A leucine on a β-strand sits at the centre of this binding site, with a pair of histidines on one side and a helix nearby. It belongs to our target, a DUF982 domain-containing protein from the Sinorhizobium/Ensifer group.

The target's sequence: MAEDRWEREERHGRDIEKAGGKQPAPWNESVVICLPDAHHHLLVGSASQAAAVLQNNWTGSKSDPAYQAALTACLEAVNGDLPGYMARLAFEKVARDAGVLR

The starting minibinder, 76 residues long: SKIIQRFIFEGETYIITVDDNGKIIVTDKDGPSEATSTTKDDNSYYYWTNDKVKMRFYFDEDGDLWVEIEPLEEEQ

None of these binders has been made or tested; their structures and binding effects are all predictions.

At the start, binder Val67 and Ile69 pair backbone to backbone with target Leu43 and His41, while binder Arg6 pairs with target Ser30. Each candidate makes replacements in the current lead, initially this starting binder.

Which way would Q5T, K54V, D64Y and V67Y move binding? Gln5 hydrogen-bonds to target Ser30 and Gln49 and, like Val67, touches target Leu43; Lys54 and Asp64 make little or no contact. Sharply downward, by prediction, with no reliable pose. Tyr67 may crowd Leu43, though any of the replacements could contribute.

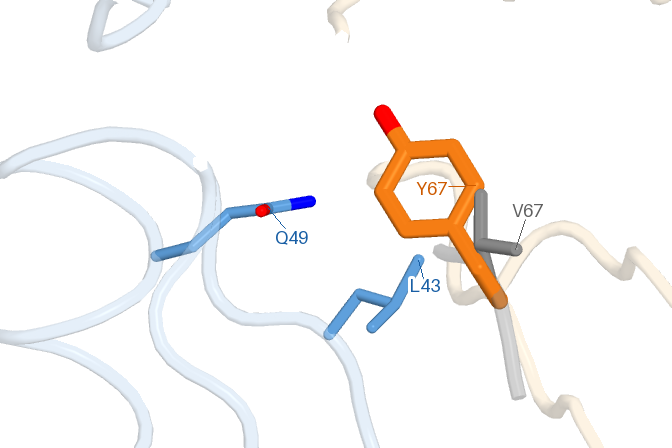
V67Y on the earlier pose, with the old side chain gray, the new orange, and target Leu43 and Gln49 blue. Only one of the repeated predictions is pictured each time, with dashes for its possible hydrogen bonds; the discussion ignores those that don't recur across predictions.

Do I3V, I69E, E70D and E75N affect binding? Ile69 rests against target His41 and Leu43, Glu70 against target His40; Ile3 grazes target Pro26, and Glu75 is free. Not appreciably, the prediction says, so the lead stays. Asp70 hydrogen-bonds to His40, and Glu69 loses the packing but keeps the backbone bond, which may matter more.

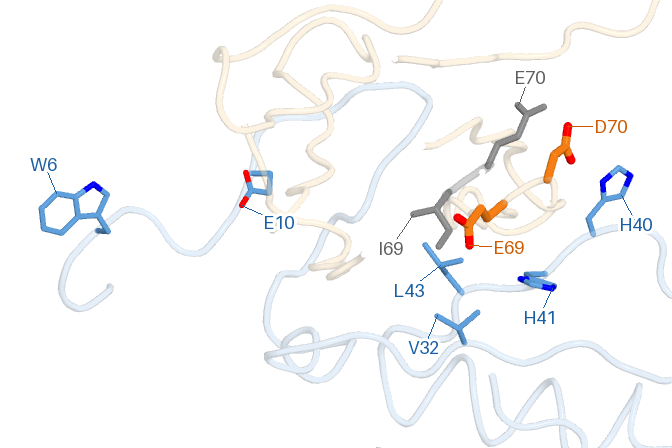
I69E and E70D with target His40, His41 and Leu43.

Would T13R and F57M, at positions without steady target contact, improve, impair or maintain binding? They are predicted to improve it, and this candidate takes the lead. Arg13 brushes target Glu29, and binder Phe9 settles onto target Val32 and His41. Charge attraction and the added packing could both help.

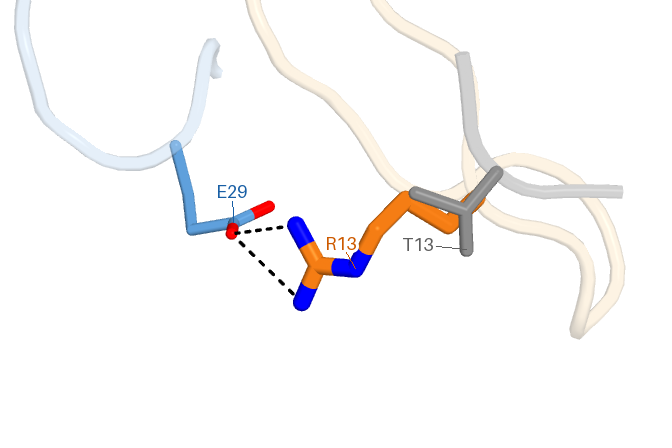
T13R with target Glu29.

After Y58I and I69N, does the binder hold on more or less avidly? Ile69 lies against target His41, while Tyr58 has no steady partner. Less avidly, as modelled. Asn69 keeps only the backbone bond, and binder Phe9 loses its new packing. Since an earlier candidate tolerates a polar residue at 69, Y58I may share the blame.

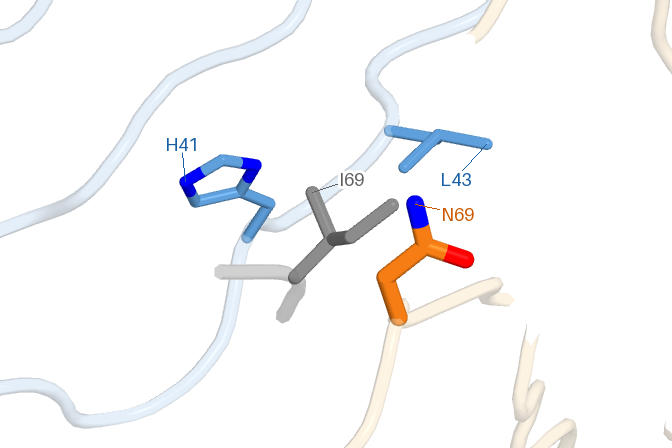
I69N with target His41 and Leu43.

True or false: F9S, Y58R, E61L and W66T loosen binding? Phe9 covers target Val32 and His41, Glu61 bonds to target Arg14, Tyr58 is free, and Trp66 nestles among target Leu42, Gln49, Ala52 and Val53. True, and the predicted loss is large. Those contacts all but vanish, probably in part because serine and threonine cannot cover as much as aromatic rings.

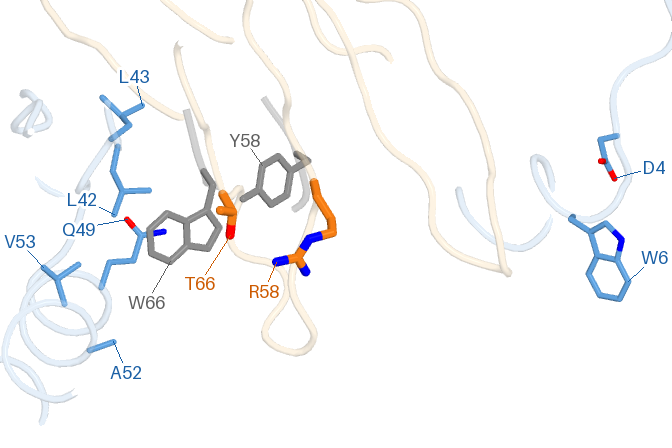
W66T and Y58R with target Trp6, Leu42, Gln49, Ala52 and Val53.

Will Q5K, F7L and V53T let the binder engage more strongly? Gln5 bonds to target Ser30, Phe7 leans on target Leu43, and the binder's Val53 makes no steady contact. No, far less strongly, by computation. Leu7 still reaches Leu43, but Lys5 only skims target Gln49 and the binder docks differently, perhaps for want of the ring or the hydrogen bond.

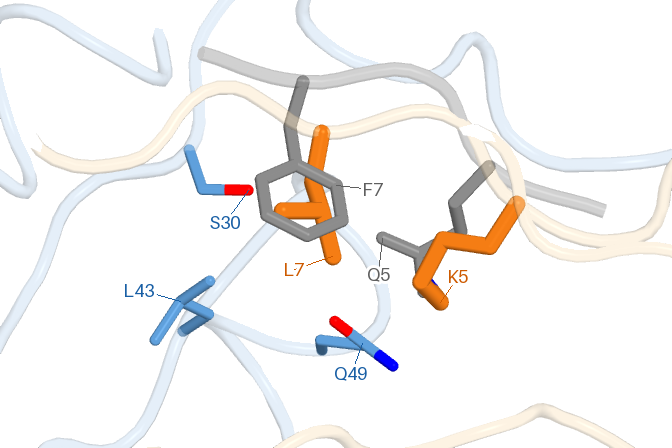
Q5K and F7L, old binder overlaid on the new pose, with target Ser30, Leu43 and Gln49.

In what direction would R6F, I8M, Y45S and Y58F move binding? Arg6 pairs with target Ser30, Ile8 grazes target Glu29 and Val32, and neither tyrosine holds a contact. Downward, the model suggests. Phe6 keeps the pairing and meets target Asn28 and Glu29, while Met8 makes a backbone bond to Glu29. These gains leave the decline unexplained.

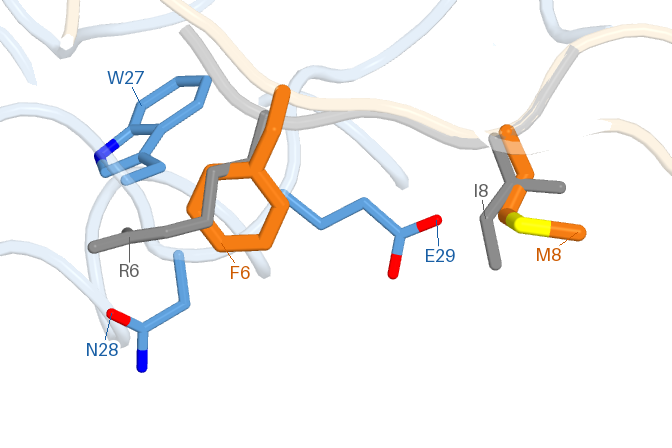
R6F and I8M with target Trp27, Asn28 and Glu29.

Does Q5R alone, replacing the glutamine bonded to target Ser30, affect binding? It seems to: predicted binding improves, giving a new lead. Arg5 lies along target Leu43 and Gly45 and hydrogen-bonds to Gln49, while binder Phe7 gains target Val32. Arginine plausibly suits this spot because its long stem can pack while its forked tip bonds.

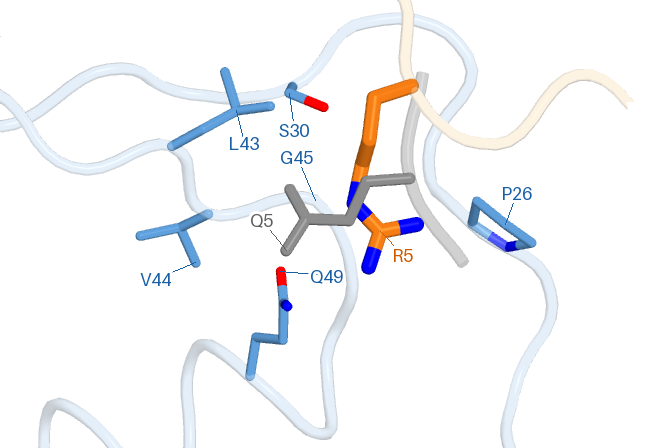
Q5R with target Ser30, Leu43, Gly45 and Gln49.

Should V67Y by itself improve, impair or maintain binding? Val67 meets target Leu43 through both backbone and side chain. The replacement is predicted to impair binding severely, and no convincing complex forms. The paired strands probably leave room for a compact valine but not a tyrosine ring.

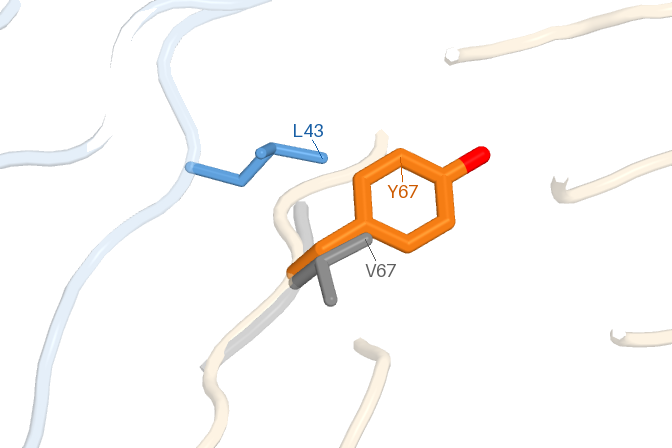
V67Y on the earlier pose, with target Leu43.

With R5S, F7K and E68M, is binding more or less avid? Arg5 touches target Leu43, Gly45 and Gln49, Phe7 target Val32 and Leu43, and Glu68 target His40. Far less avid, as computed. In a different pose, Met68 still meets His40, but Ser5 and Lys7 lose hold. A short polar group and a charge likely suit this greasy patch poorly.

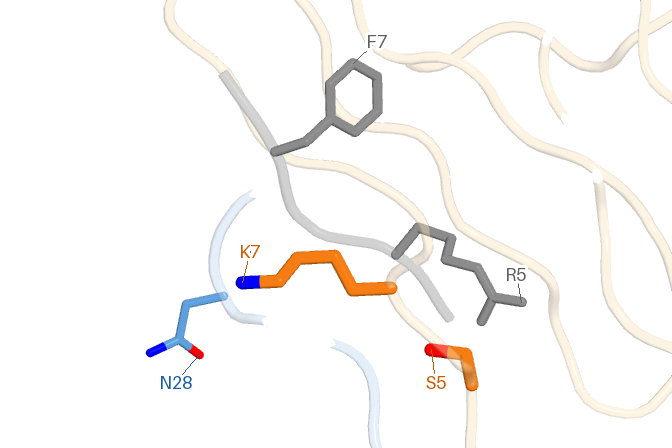
R5S and F7K, old binder overlaid on the new pose, with target Asn28.

Is it true that E10W, T17V, T39I and N43K, all at positions lacking steady target contact, weaken binding? False; predicted binding tightens, and this becomes the current lead. The pose shifts, yet none of the new side chains holds the target, so the contacts do not explain the gain.

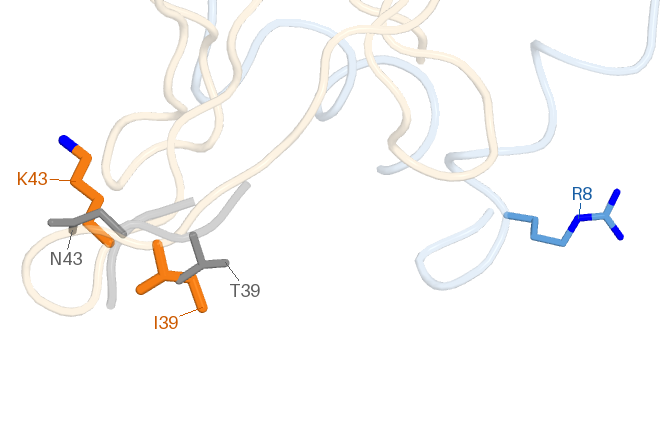
N43K and T39I with target Arg8.

Will R6V and E68L strengthen the grip? Arg6 bonds to target Asn28 and Ser30, and Glu68 sits against target His40. No, the modelled grip weakens. Val6 keeps the Ser30 backbone bond and Leu68 still meets His40. Losing the Asn28 bond, along with a salt bridge from binder Arg13 to target Glu29, may be the cost.

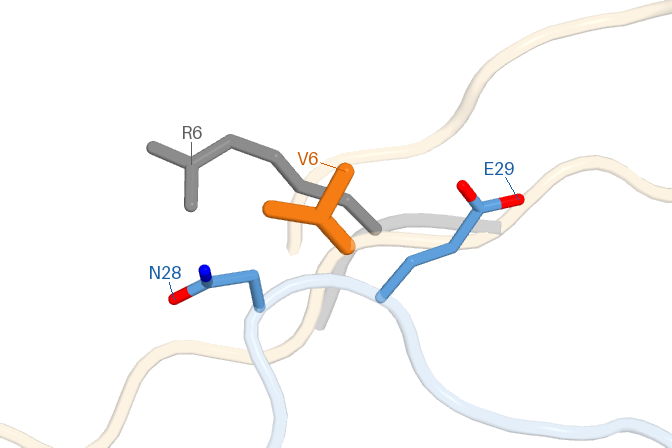
R6V with target Asn28 and Glu29.

Where would S44Q, Y46W and D62N take binding? Only Asp62 reaches the target, just brushing Gln23. Upward, by prediction, and all three are carried forward. None makes steady contact, but the binder's first strand slides: Ile8 replaces Arg6 opposite target Ser30, Phe7 gains target Gly45, and Phe9 gains target Leu43. This new alignment may be the benefit.

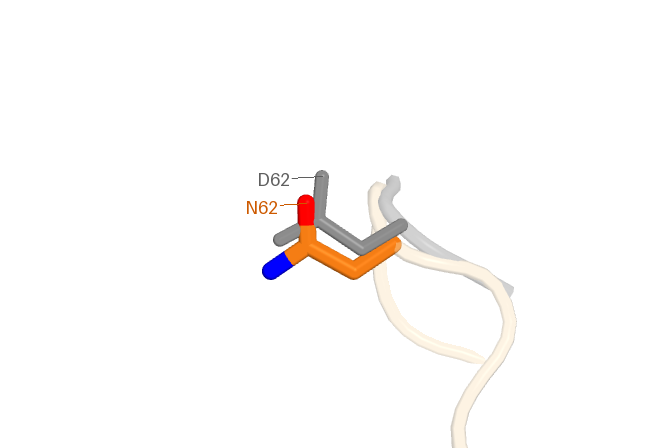
D62N, old binder overlaid on the new pose, with no target residue close enough to draw.

Do F7R, E68K and I69K alter binding? Phe7 touches target Leu43 and Gly45, Glu68 meets target His40, and Ile69 pairs with target His41. They seem to: predicted binding weakens greatly, leaving no dependable pose. A charge beside Leu43 may be unwelcome, though the lysines could also contribute.

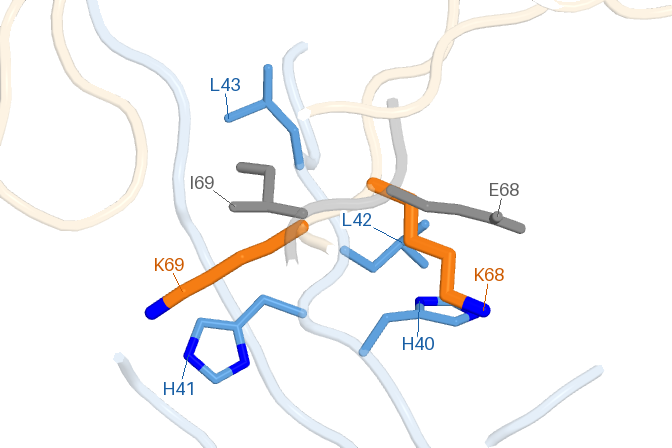
E68K and I69K on the earlier pose, with target His40, His41, Leu42 and Leu43.

Would F9I and E68R improve, impair or maintain binding? Phe9 spans target Val32 and Leu43, and Glu68 rests on target His40. They are expected to impair it. Arg68 bonds to His40 and reaches target Trp6, but Ile9 loses Val32. The lost coverage or the reversed charge may outweigh the new contacts.

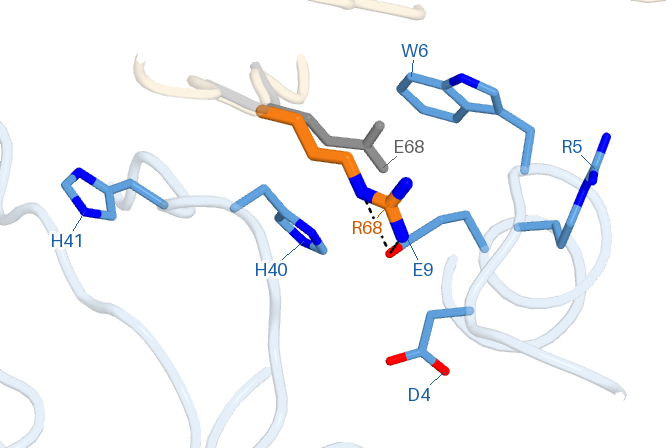
E68R, old binder overlaid on the new pose, with target Trp6, His40 and His41.

After F7M, W10Q and G11R, is binding more or less avid? In the current lead, Phe7 touches target Leu43 and Gly45, and Gly11 bonds to target Glu29. Trp10 now lies on target Val32 and His41 and bonds to the backbone of target Arg102. Much less avid, by prediction. Met7 touches Val32 and Leu43, but positions 10 and 11 let go and the strand slips back, suggesting that this loop helps secure the new alignment.

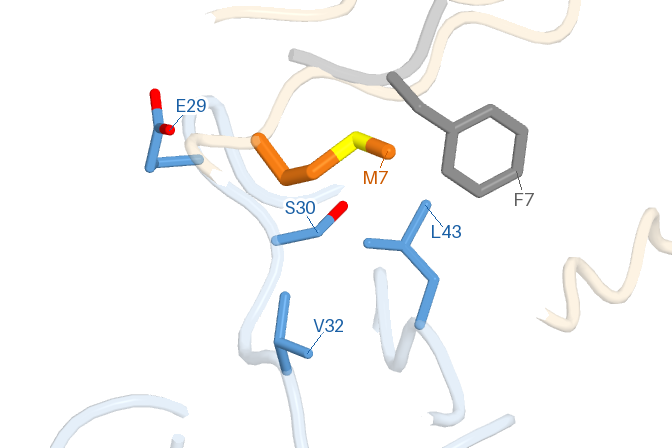
F7M, old binder overlaid on the new pose, with target Glu29, Ser30, Val32 and Leu43.

True or false: R5S, F9Q and V67W loosen binding? Arg5 bonds to the backbone of target Gly45, Phe9 covers target Val32 and Leu43, and Val67 pairs with Leu43. True; computed binding falls steeply, with no credible pose. Tryptophan probably crowds position 67 as tyrosine seems to, and the other replacements may add to the loss.

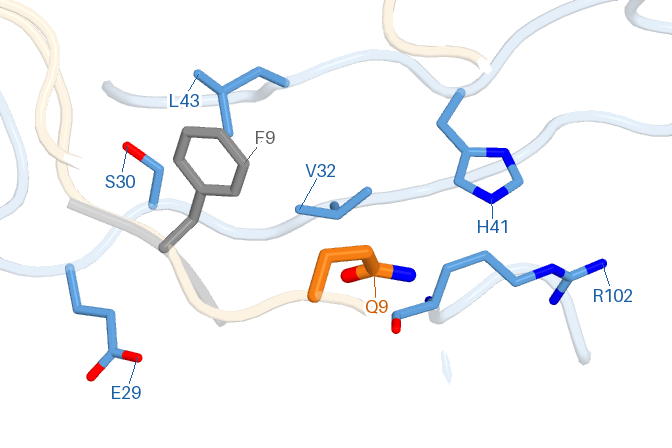
F9Q on the earlier pose, with target Val32, His41 and Leu43.

Will W66S let the binder engage more strongly? Trp66 sits among target Leu42, Gln49, Ala52 and Val53. No, far less strongly, as modelled. Ser66 only grazes Gln49, and the binder docks differently. This lone replacement suggests that the broad ring is an anchor between the target's strand and helix.

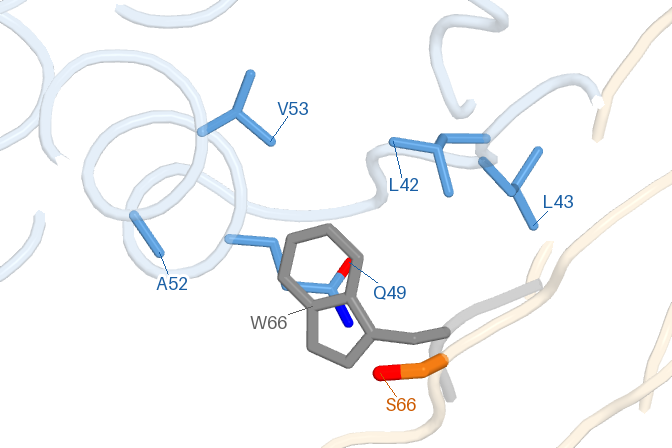
W66S with target Leu42, Gln49, Ala52 and Val53.

Which way would E68N move binding? Glu68 leans on target His40. Downward, the prediction says. Asn68 keeps that contact, but the binder's first strand returns to its earlier alignment. Glutamate's length or charge may matter, though the contacts do not show how.

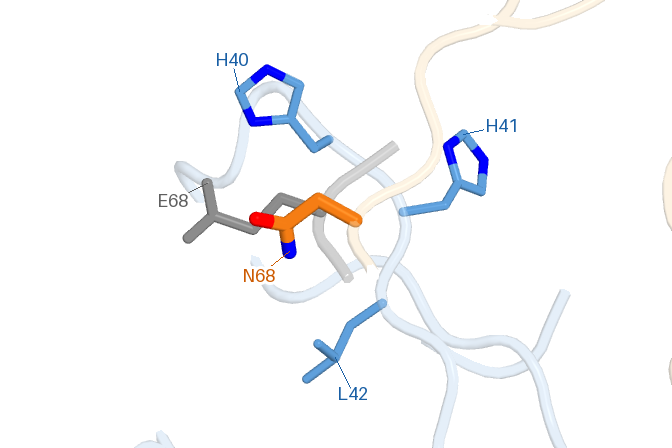
E68N with target His40, His41 and Leu42.

The best design overall carries Q5R, E10W, T13R, T17V, T39I, N43K, S44Q, Y46W, F57M and D62N. It is predicted to bind far better than the start, with a confidently modelled interface.

Its sequence: SKIIRRFIFWGERYIIVVDDNGKIIVTDKDGPSEATSTIKDDKQYWYWTNDKVKMRMYFDENGDLWVEIEPLEEEQ

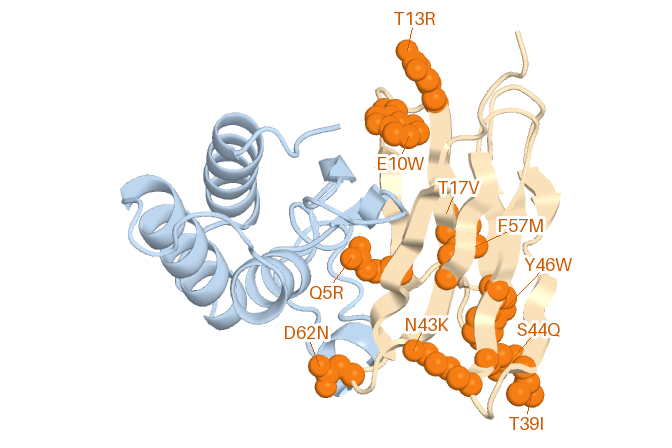
The final complex, target pale blue and binder pale orange, with side chains that differ from the start as orange spheres.

For this target, the predictions favor two stretches of backbone pairing: binder Val67 and Ile69 with target Leu43 and His41, and binder Ile8 with target Ser30. They favor a compact residue at 67, beside a large Trp66 against the target's helix. The binder's aromatic Phe7, Phe9 and Trp10 together cover target Leu43, Val32 and His41. At the edges, arginine at 5 reaches target Gly45, and glutamate at 68 suits target His40.

The predictions argue against bulky rings at 67, small polar residues at 66, and giving up Glu68. Candidates that lose the rings at 7, 9 or 10 also fare worse, though always with other replacements alongside.